Scientist: What is the target, and where would a binder sit on it?

Colleague: It is an Asn/Gln amidotransferase domain-containing protein from Bacteroidota, possibly just one domain of it. The modelled site is mostly helical, mixing methionines with polar and charged side chains.

Scientist: The target sequence is: MRIEDSIDVEFLDTIVKEVVKEFPLKVEQYQNGRTGIVNMLMGEIKSRAKDKFEPRIANELLMQKLPEVVSR

The starting design, an 83-residue minibinder, is: LRKKLRKIYEKYDDKFDKKLKNLSKSTLNKVDRYYGLGEISKAELAEIYKNASEKDKKLVEEYFEEVKEFQKEIDEVIEEANQ

Here is the predicted structure of the unmutated complex.
Amino acid sequence: MRIEDSIDVEFLDTIVKEVVKEFPLKVEQYQNGRTGIVNMLMGEIKSRAKDKFEPRIANELLMQKLPEVVSR
Amino acid sequence: LRKKLRKIYEKYDDKFDKKLKNLSKSTLNKVDRYYGLGEISKAELAEIYKNASEKDKKLVEEYFEEVKEFQKEIDEVIEEANQ
Repeated sequence: MRIEDSIDVEFLDTIVKEVVKEFPLKVEQYQNGRTGIVNMLMGEIKSRAKDKFEPRIANELLMQKLPEVVSR
Repeated sequence: LRKKLRKIYEKYDDKFDKKLKNLSKSTLNKVDRYYGLGEISKAELAEIYKNASEKDKKLVEEYFEEVKEFQKEIDEVIEEANQ
């Protein structure tokens, strides 16, 4: 994994961890195959990160913290 | 701020899921590459459309239009909070 811009990766990581913890029912729905909820989690991350939001890095961090999707 | 954001999230949650689950598997795999992003390039969109059925093309257009509307509503709330 390459992080081409290391600025604020730890800040984003902290925000992503908080969001995943704050929405446990949404994470459970993601695990159960409702993958569209990732847009909601990303919107929350963007809101907290403001001008430090990097969508591809945030998405990668979020996917690292979300549980594996259970096969439908 | 957060209350308004959550209402936007709830509004679009079901809409996104409806579009994504109705796509063919091959088209969904391509769309999934850009999951969670607010923008998609013309080249990326062309790649998704390359072998997509007319039904899938329409669904993808509607999905990304809804993503753009979602992103716009989020940006407006964030901008109001920064005033």

Colleague: All structures and effects here come from computation, not experiment. Each mutant is compared with the parent sequence, meaning the best binder so far.

Scientist: What's the likely effect of asparagine in place of Asp13, in the binder's first helix?

Colleague: The starting design has no reliable placement on the target, so Asp13 has no contacts to describe. The prediction is a large gain in binding, and this becomes the parent sequence. Asn13 hydrogen-bonds through its backbone to target Arg34. Aspartate has the same backbone, so that bond alone doesn't explain the gain; removing a negative charge may help the helix settle.

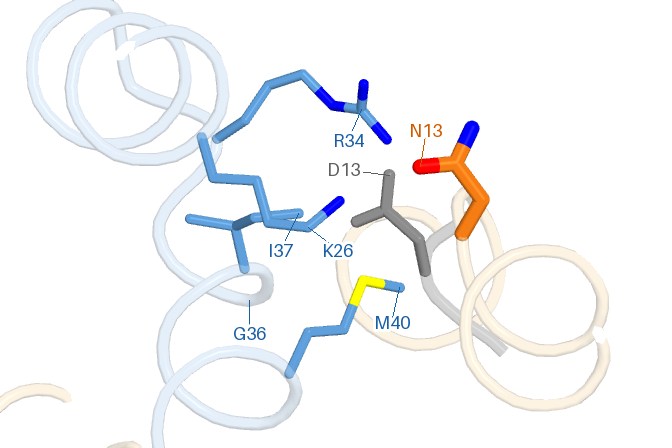
Asparagine (orange) in place of binder Asp13 (gray), with target Lys26, Arg34, Gly36, Ile37 and Met40 (blue). Each close-up shows one of several predicted models, with close polar atoms joined by dashes; the text goes by what most predictions agree on, which may be fewer bonds.

Scientist: What happens to binding with methionine in place of Asp32, in the second helix?

Colleague: Asp32 has no stable partner on the target, yet binding probably deteriorates. Met32 only grazes target Tyr30, Met63 and Val69. Some contacts form elsewhere, but the binder's backbone bonds from Asn13 to target Arg34 and from Tyr35 to target Asn59 disappear, suggesting an unhelpful shift.

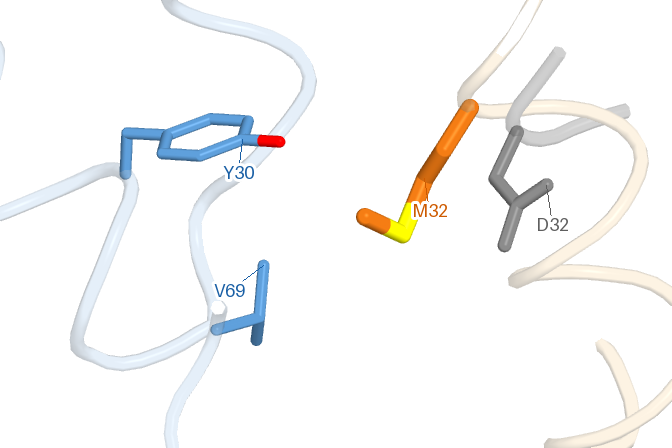
Methionine in place of binder Asp32, with target Tyr30 and Val69.

Scientist: What does valine in place of Ile78, in the fourth helix, do to affinity?

Colleague: Ile78 rests against target Lys46 and Ser47. The mutation leaves predicted affinity about level and isn't kept. Val78 meets target Ser47 and Lys50, while binder Leu5 also reaches that serine, so the exchanges may balance.

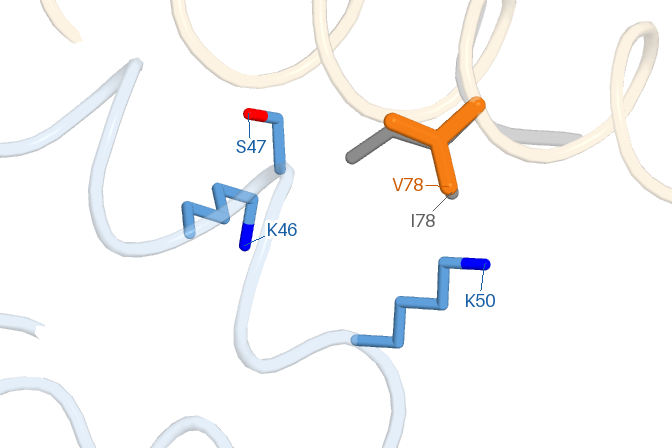
Valine in place of binder Ile78, with target Lys46, Ser47 and Lys50.

Scientist: Is it bad news to put leucine in place of Tyr35 and phenylalanine in place of Gln71?

Colleague: Tyr35, in a loop, lies against target Thr35 and Val38, hydrogen-bonding to that threonine and, through its backbone, to target Asn59. Gln71, in the fourth helix, brushes target Lys46. It's predicted to be good news, and both mutations join the parent sequence. Leu35 nestles against target Thr35, Val38 and Met63, and Phe71 against target Met42. Binder Leu28 and Asp32 also engage target Arg72, and the backbone of binder Arg33 bonds to target Asn59. Covering methionines with nonpolar side chains plausibly helps, though neither mutation can be credited alone.

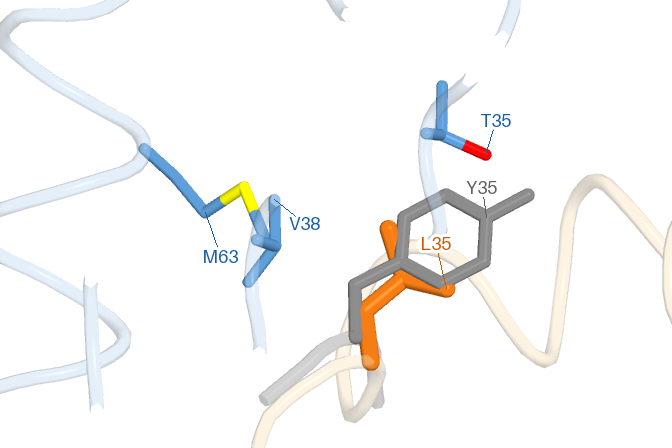
Leucine in place of binder Tyr35, with target Thr35, Val38 and Met63.

Scientist: With glutamine in place of Asp17 and glutamate in place of Ile74, should the mutant keep, gain or lose binding?

Colleague: Asp17, in the first helix, forms a salt bridge with target Arg34 and hydrogen-bonds to the backbone of target Thr35 and Gly36. Ile74, in the fourth, skims target Gly43. The mutant is likely to lose binding. Gln17 keeps those hydrogen bonds but lacks the salt bridge, and Glu74 presses against the glycine. The lost charge pairing, or a new charge without a partner, could be responsible.

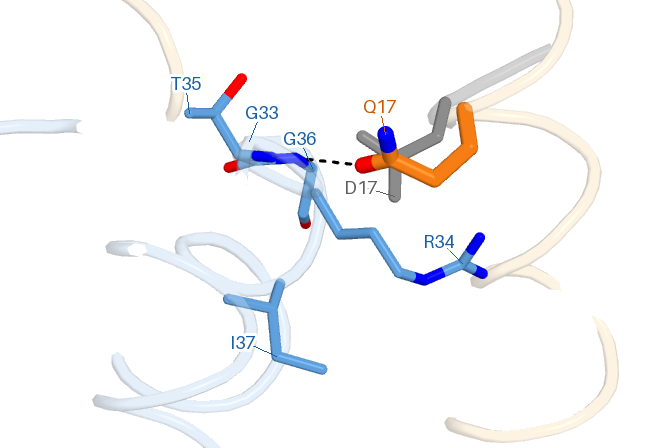
Glutamine in place of binder Asp17, with target Arg34, Thr35 and Gly36.

Scientist: What's the likely effect of isoleucine in place of Phe16 and phenylalanine in place of Leu35?

Colleague: Phe16, in the first helix, covers target Gly36 and Asn39, while Leu35 contacts target Thr35, Val38 and Met63. A loss in binding is likely. Ile16 makes only glancing contact, Phe35 misses the methionine, and binder Asp17 loses its bonds to the target backbone. Isoleucine may be too small for its spot, or the ring at position 35 poorly shaped.

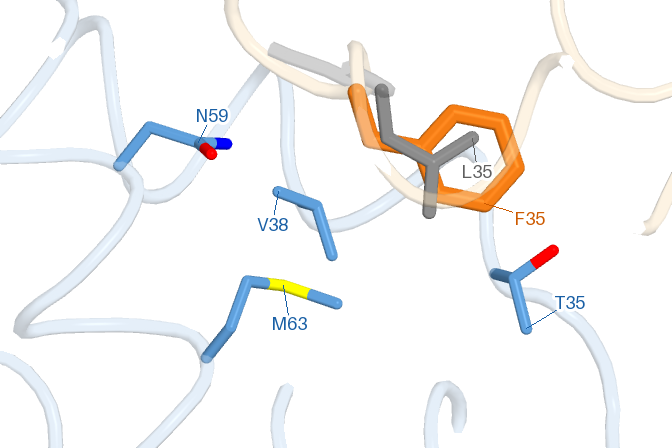
Phenylalanine in place of binder Leu35, with target Thr35, Val38, Asn59 and Met63.

Scientist: What happens when the binder carries lysine in place of Ile40?

Colleague: This loop residue just reaches target Arg56. Binding probably deteriorates. Lys40 makes similarly faint contact but brings a positive charge near the arginine. Repulsion may disturb the loop, which would fit binder Leu35 losing touch with target Met63.

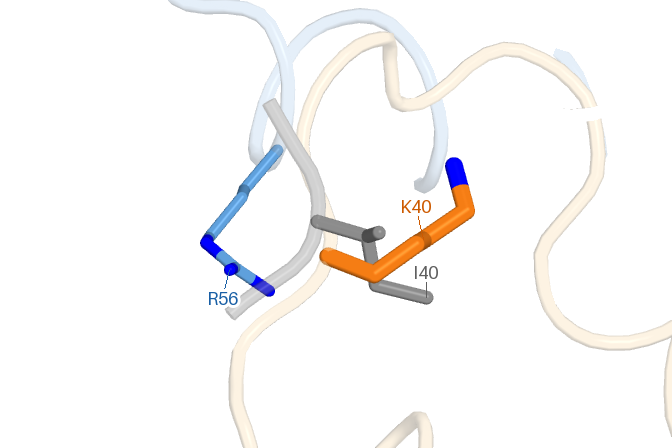
Lysine in place of binder Ile40, with target Arg56.

Scientist: What does proline in place of Gly38 do to affinity?

Colleague: Gly38, in the same loop, has no lasting target contact. Modelled affinity hardly moves, so the parent sequence stays. Pro38 leans on target Pro55; the loop seems to tolerate the stiffer residue without profiting from it.

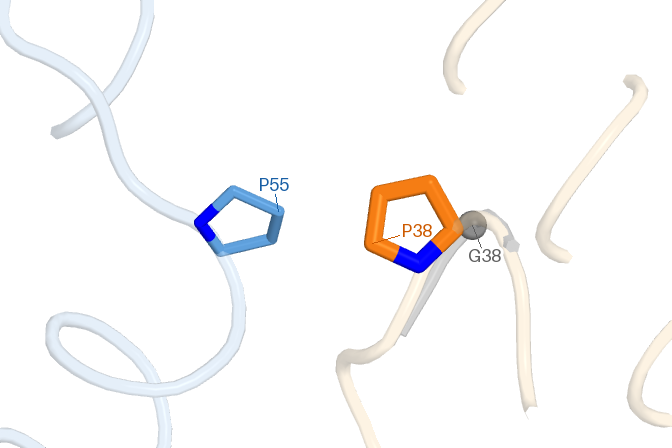
Proline in place of binder Gly38, with target Pro55.

Scientist: Is glutamate in place of Lys18 bad news?

Colleague: Lys18, in the first helix, doesn't steadily touch the target. The predicted news is neither good nor bad, and the mutant is set aside. Glu18 finds no partner either, which probably explains why reversing the charge matters so little.

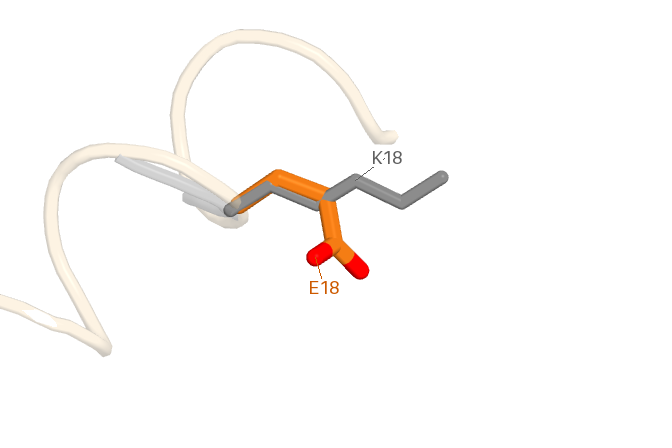
Glutamate in place of binder Lys18, with no target residue near enough to draw.

Scientist: Is serine in place of Asn82 expected to keep, gain or lose binding?

Colleague: Asn82, at the end of the fourth helix, grazes target Lys50. The mutant is likely to keep binding as it is, and isn't adopted. Ser82 lacks even that contact, which presumably contributes little.

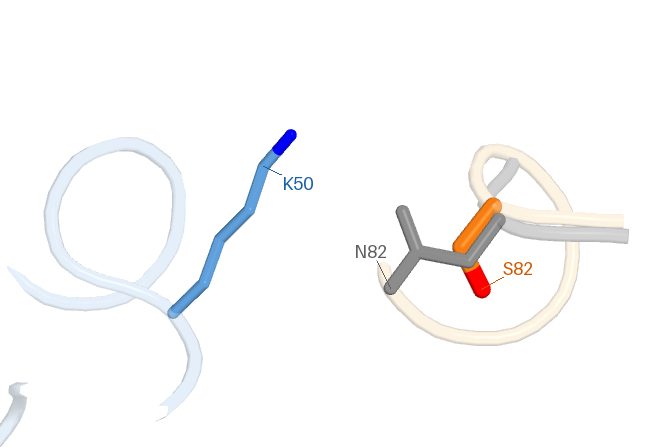
Serine in place of binder Asn82, with target Lys50.

Scientist: What's the likely effect of proline in place of Tyr12, phenylalanine in place of Leu28, asparagine in place of Asp32 and histidine in place of Tyr63?

Colleague: Tyr12 brushes target Met40. Leu28 lies against target Arg72, with which Asp32 forms a salt bridge, and Tyr63 hydrogen-bonds to target Asn39. A large loss in binding is predicted. The mutant can't be placed reliably, so its contacts are unknown. Proline may disrupt the first helix, but the other mutations could share the blame.

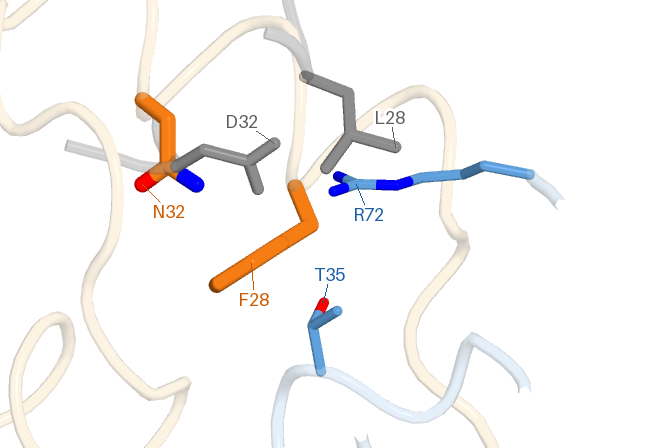
Asparagine in place of binder Asp32 and phenylalanine in place of Leu28, overlaid on the parent's pose, with target Thr35 and Arg72.

Scientist: What happens to binding with tryptophan in place of Asn13?

Colleague: Asn13 has its backbone bond to target Arg34. Binding probably stays level, and asparagine remains. Trp13 spreads over target Gln29, Arg34, Ile37 and Met40, but binder Leu35 leaves target Met63 and the bonds to target Asn59 rearrange, perhaps offsetting the added packing. Two very different neutral residues work here, which fits the idea that aspartate's charge is unwelcome.

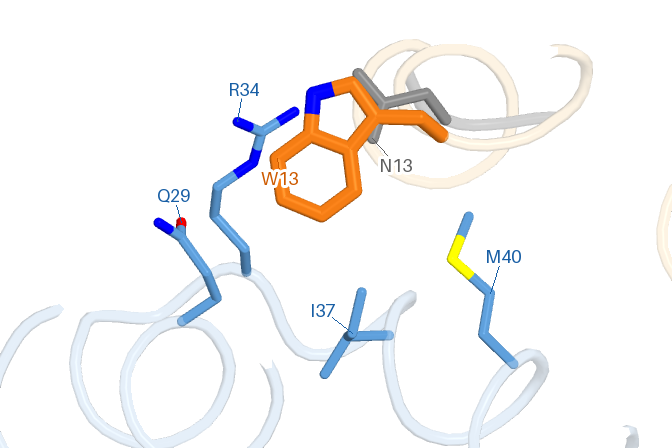
Tryptophan in place of binder Asn13, with target Gln29, Arg34, Ile37 and Met40.

Scientist: What does histidine in place of Asp17 do to affinity?

Colleague: Asp17 holds target Arg34 by a salt bridge and bonds to the neighbouring backbone. Predicted affinity is about the same, and aspartate stays. His17 retains only packing against the arginine, so the contacts don't explain the tolerance. The salt bridge appears dispensable, which weakens it as an explanation for the Gln17 and Glu74 mutant's result.

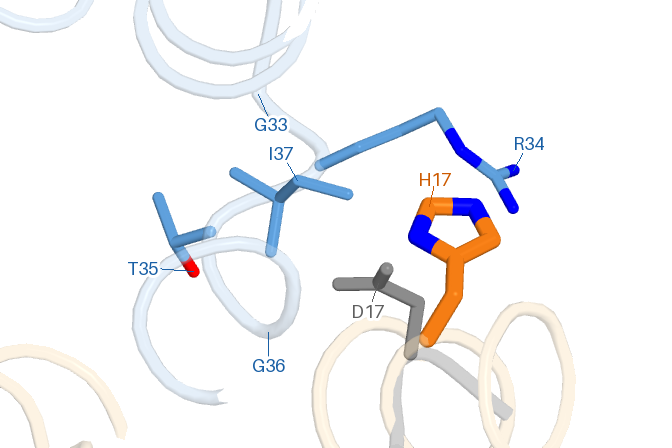
Histidine in place of binder Asp17, with target Arg34, Thr35 and Gly36.

Scientist: Is it bad news to combine aspartate in place of Arg6, glutamate in place of Lys18, methionine in place of Lys21 and aspartate in place of Glu66?

Colleague: Glu66 is in the fourth helix, the others are in the first, and none has a stable target contact. It's good news for predicted binding, and all four enter the parent sequence. Of the new residues only Met21 touches the target, at Arg34. Binder Tyr9 gains contact with target Lys26 and switches a hydrogen bond from the backbone of target Glu44 to that of Met40, while binder Leu28 and Asp32 release target Arg72. The new packing may help, as may reduced positive charge facing a basic site, though Glu18 alone changes little.

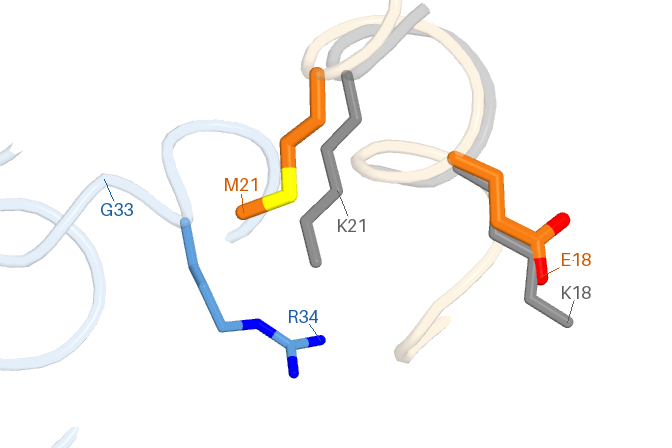
Methionine in place of binder Lys21 and glutamate in place of Lys18, with target Gly33 and Arg34.

Scientist: Should a mutant keep, gain or lose binding with arginine in place of Leu5, phenylalanine in place of Tyr9, histidine in place of Phe16 and glutamine in place of Asn82?

Colleague: Leu5 skims target Glu44 and Ser47, and Asn82 skims target Lys50. Tyr9 lies against target Lys26, Met40 and Glu44, hydrogen-bonding to the last two, while Phe16 covers target Gly36, Asn39 and Met40. The mutant is likely to lose binding. Arg5 forms a salt bridge with target Glu44, but binder Arg2 loses its own. His16 bonds to target Asn39 but leaves Gly36, and Gln82 changes little. Phe9 keeps the packing without the hydrogen bonds, so the missing hydroxyl is one plausible cause.

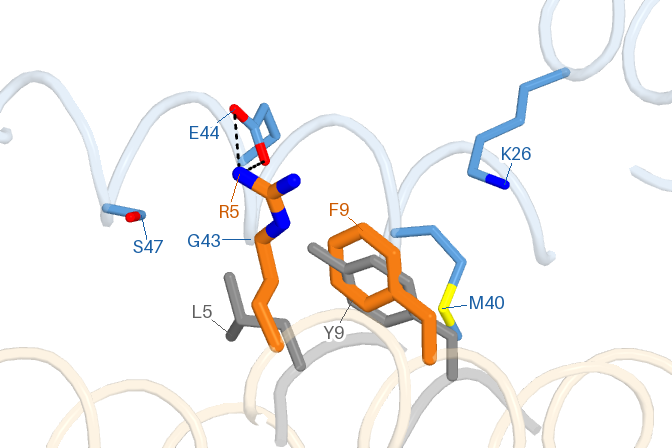
Phenylalanine in place of binder Tyr9 and arginine in place of Leu5, with target Lys26, Met40, Glu44 and Ser47.

Scientist: What's the likely effect of phenylalanine in place of Tyr12, proline in place of Asp32, isoleucine in place of Leu35 and methionine in place of Ile74?

Colleague: Tyr12, Asp32 and Ile74 lightly touch target Met40, Met63 and Gly43 respectively, and Leu35 sits against target Val38 and Met63. A large loss in binding is likely. Met74 settles on the glycine and Phe12 remains peripheral, but Pro32 has no steady contact and Ile35 leaves its patch, merely grazing target Arg56. Several first-helix hydrogen bonds to the target vanish too. Proline may distort the second helix and displace the following loop.

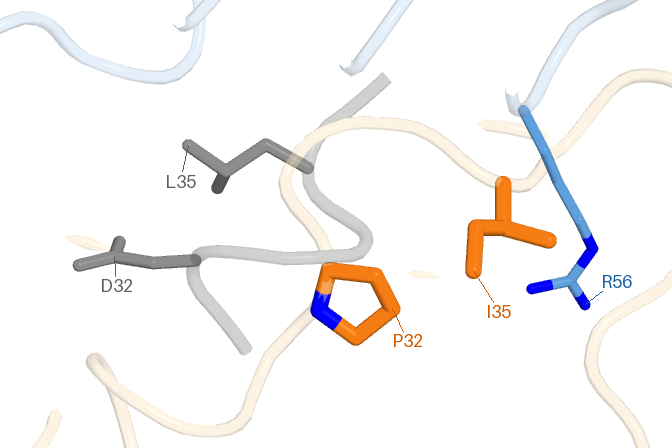
Isoleucine in place of binder Leu35 and proline in place of Asp32, with target Arg56 and the parent overlaid on the mutant's pose.

Scientist: What happens with phenylalanine in place of both Tyr9 and Leu35?

Colleague: Tyr9 has its hydrogen bonds to target Met40 and Glu44, and Leu35 its contacts with target Val38 and Met63. Binding probably deteriorates. Phe9 makes neither bond, and Phe35 again misses target Met63. Both mutations recur in poorer mutants, suggesting that the hydroxyl and leucine's shape matter, although neither is tested alone.

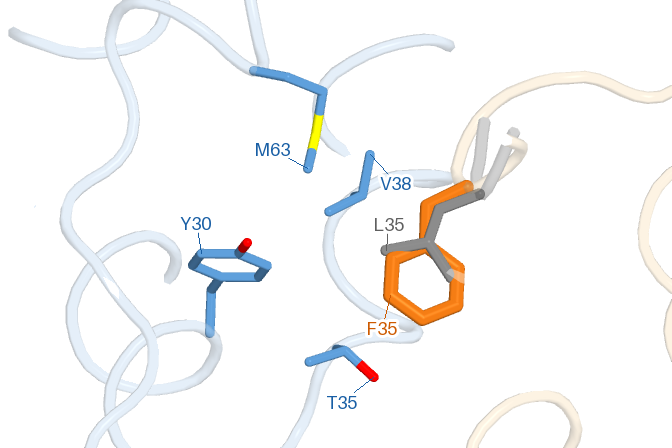
Phenylalanine in place of binder Leu35, with target Tyr30, Thr35, Val38 and Met63.

Scientist: What do methionine in place of Leu37 and asparagine in place of Phe71 do to affinity?

Colleague: Leu37, in the loop, rests on target Pro55, Arg56 and Asn59, and Phe71 on target Met42. Together the mutations reduce predicted affinity. Met37 loses the proline, and Asn71 gives up the methionine for a faint contact with target Lys46. Lost nonpolar packing at either position could account for it.

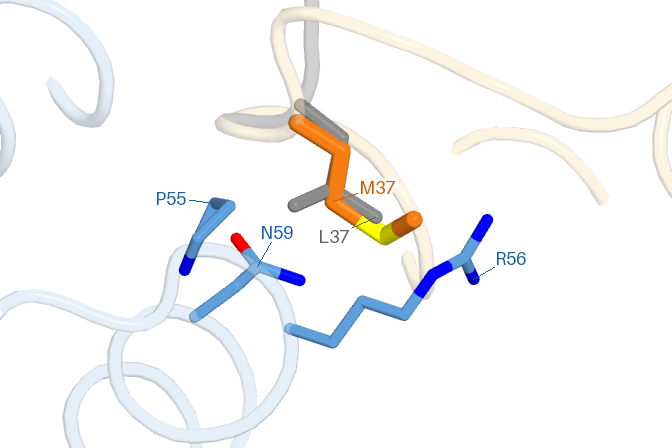
Methionine in place of binder Leu37, with target Pro55, Arg56 and Asn59.

Scientist: Which design is best overall?

Colleague: The one carrying Asp6, Asn13, Glu18, Met21, Leu35, Asp66 and Phe71. Its interface is modelled with confidence, and it is predicted to bind far better than the start. Its sequence is: LRKKLDKIYEKYNDKFDEKLMNLSKSTLNKVDRYLGLGEISKAELAEIYKNASEKDKKLVEEYFEDVKEFFKEIDEVIEEANQ

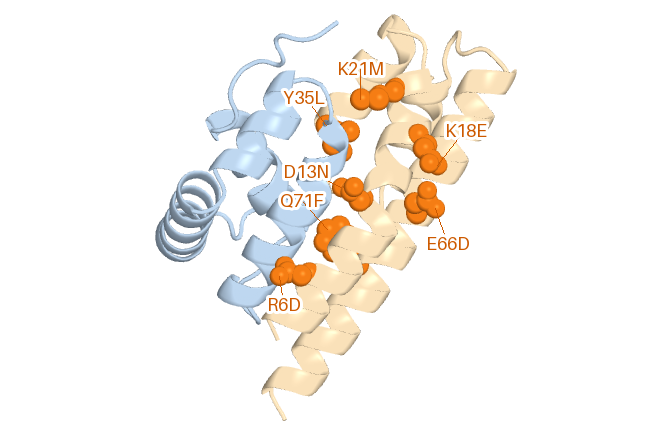
The whole final complex, with the target pale blue, the binder pale orange and side chains that differ from the start as orange spheres.

Scientist: What does this target want from a binder?

Colleague: In the binder's first helix, the predictions favor an uncharged residue at position 13. Less certainly, since the mutations come in groups, they favor Tyr9 hydrogen-bonding to target Met40 and Glu44, and Phe16 covering target Gly36, Asn39 and Met40. Binder Asp14, Asp17 and Met21 surround target Arg34, though histidine also serves at 17.

Elsewhere they favor nonpolar side chains: binder Leu35 on target Val38 and Met63, Leu37 on target Pro55, and Phe71 on target Met42. The binder's backbone bonds to target Asn59, and its acidic Glu44 and Asp75 pair with target Arg56 and Lys46. The predictions disfavor lysine at binder position 40, methionine at 32, and combinations that put phenylalanine at 35 or proline inside a helix.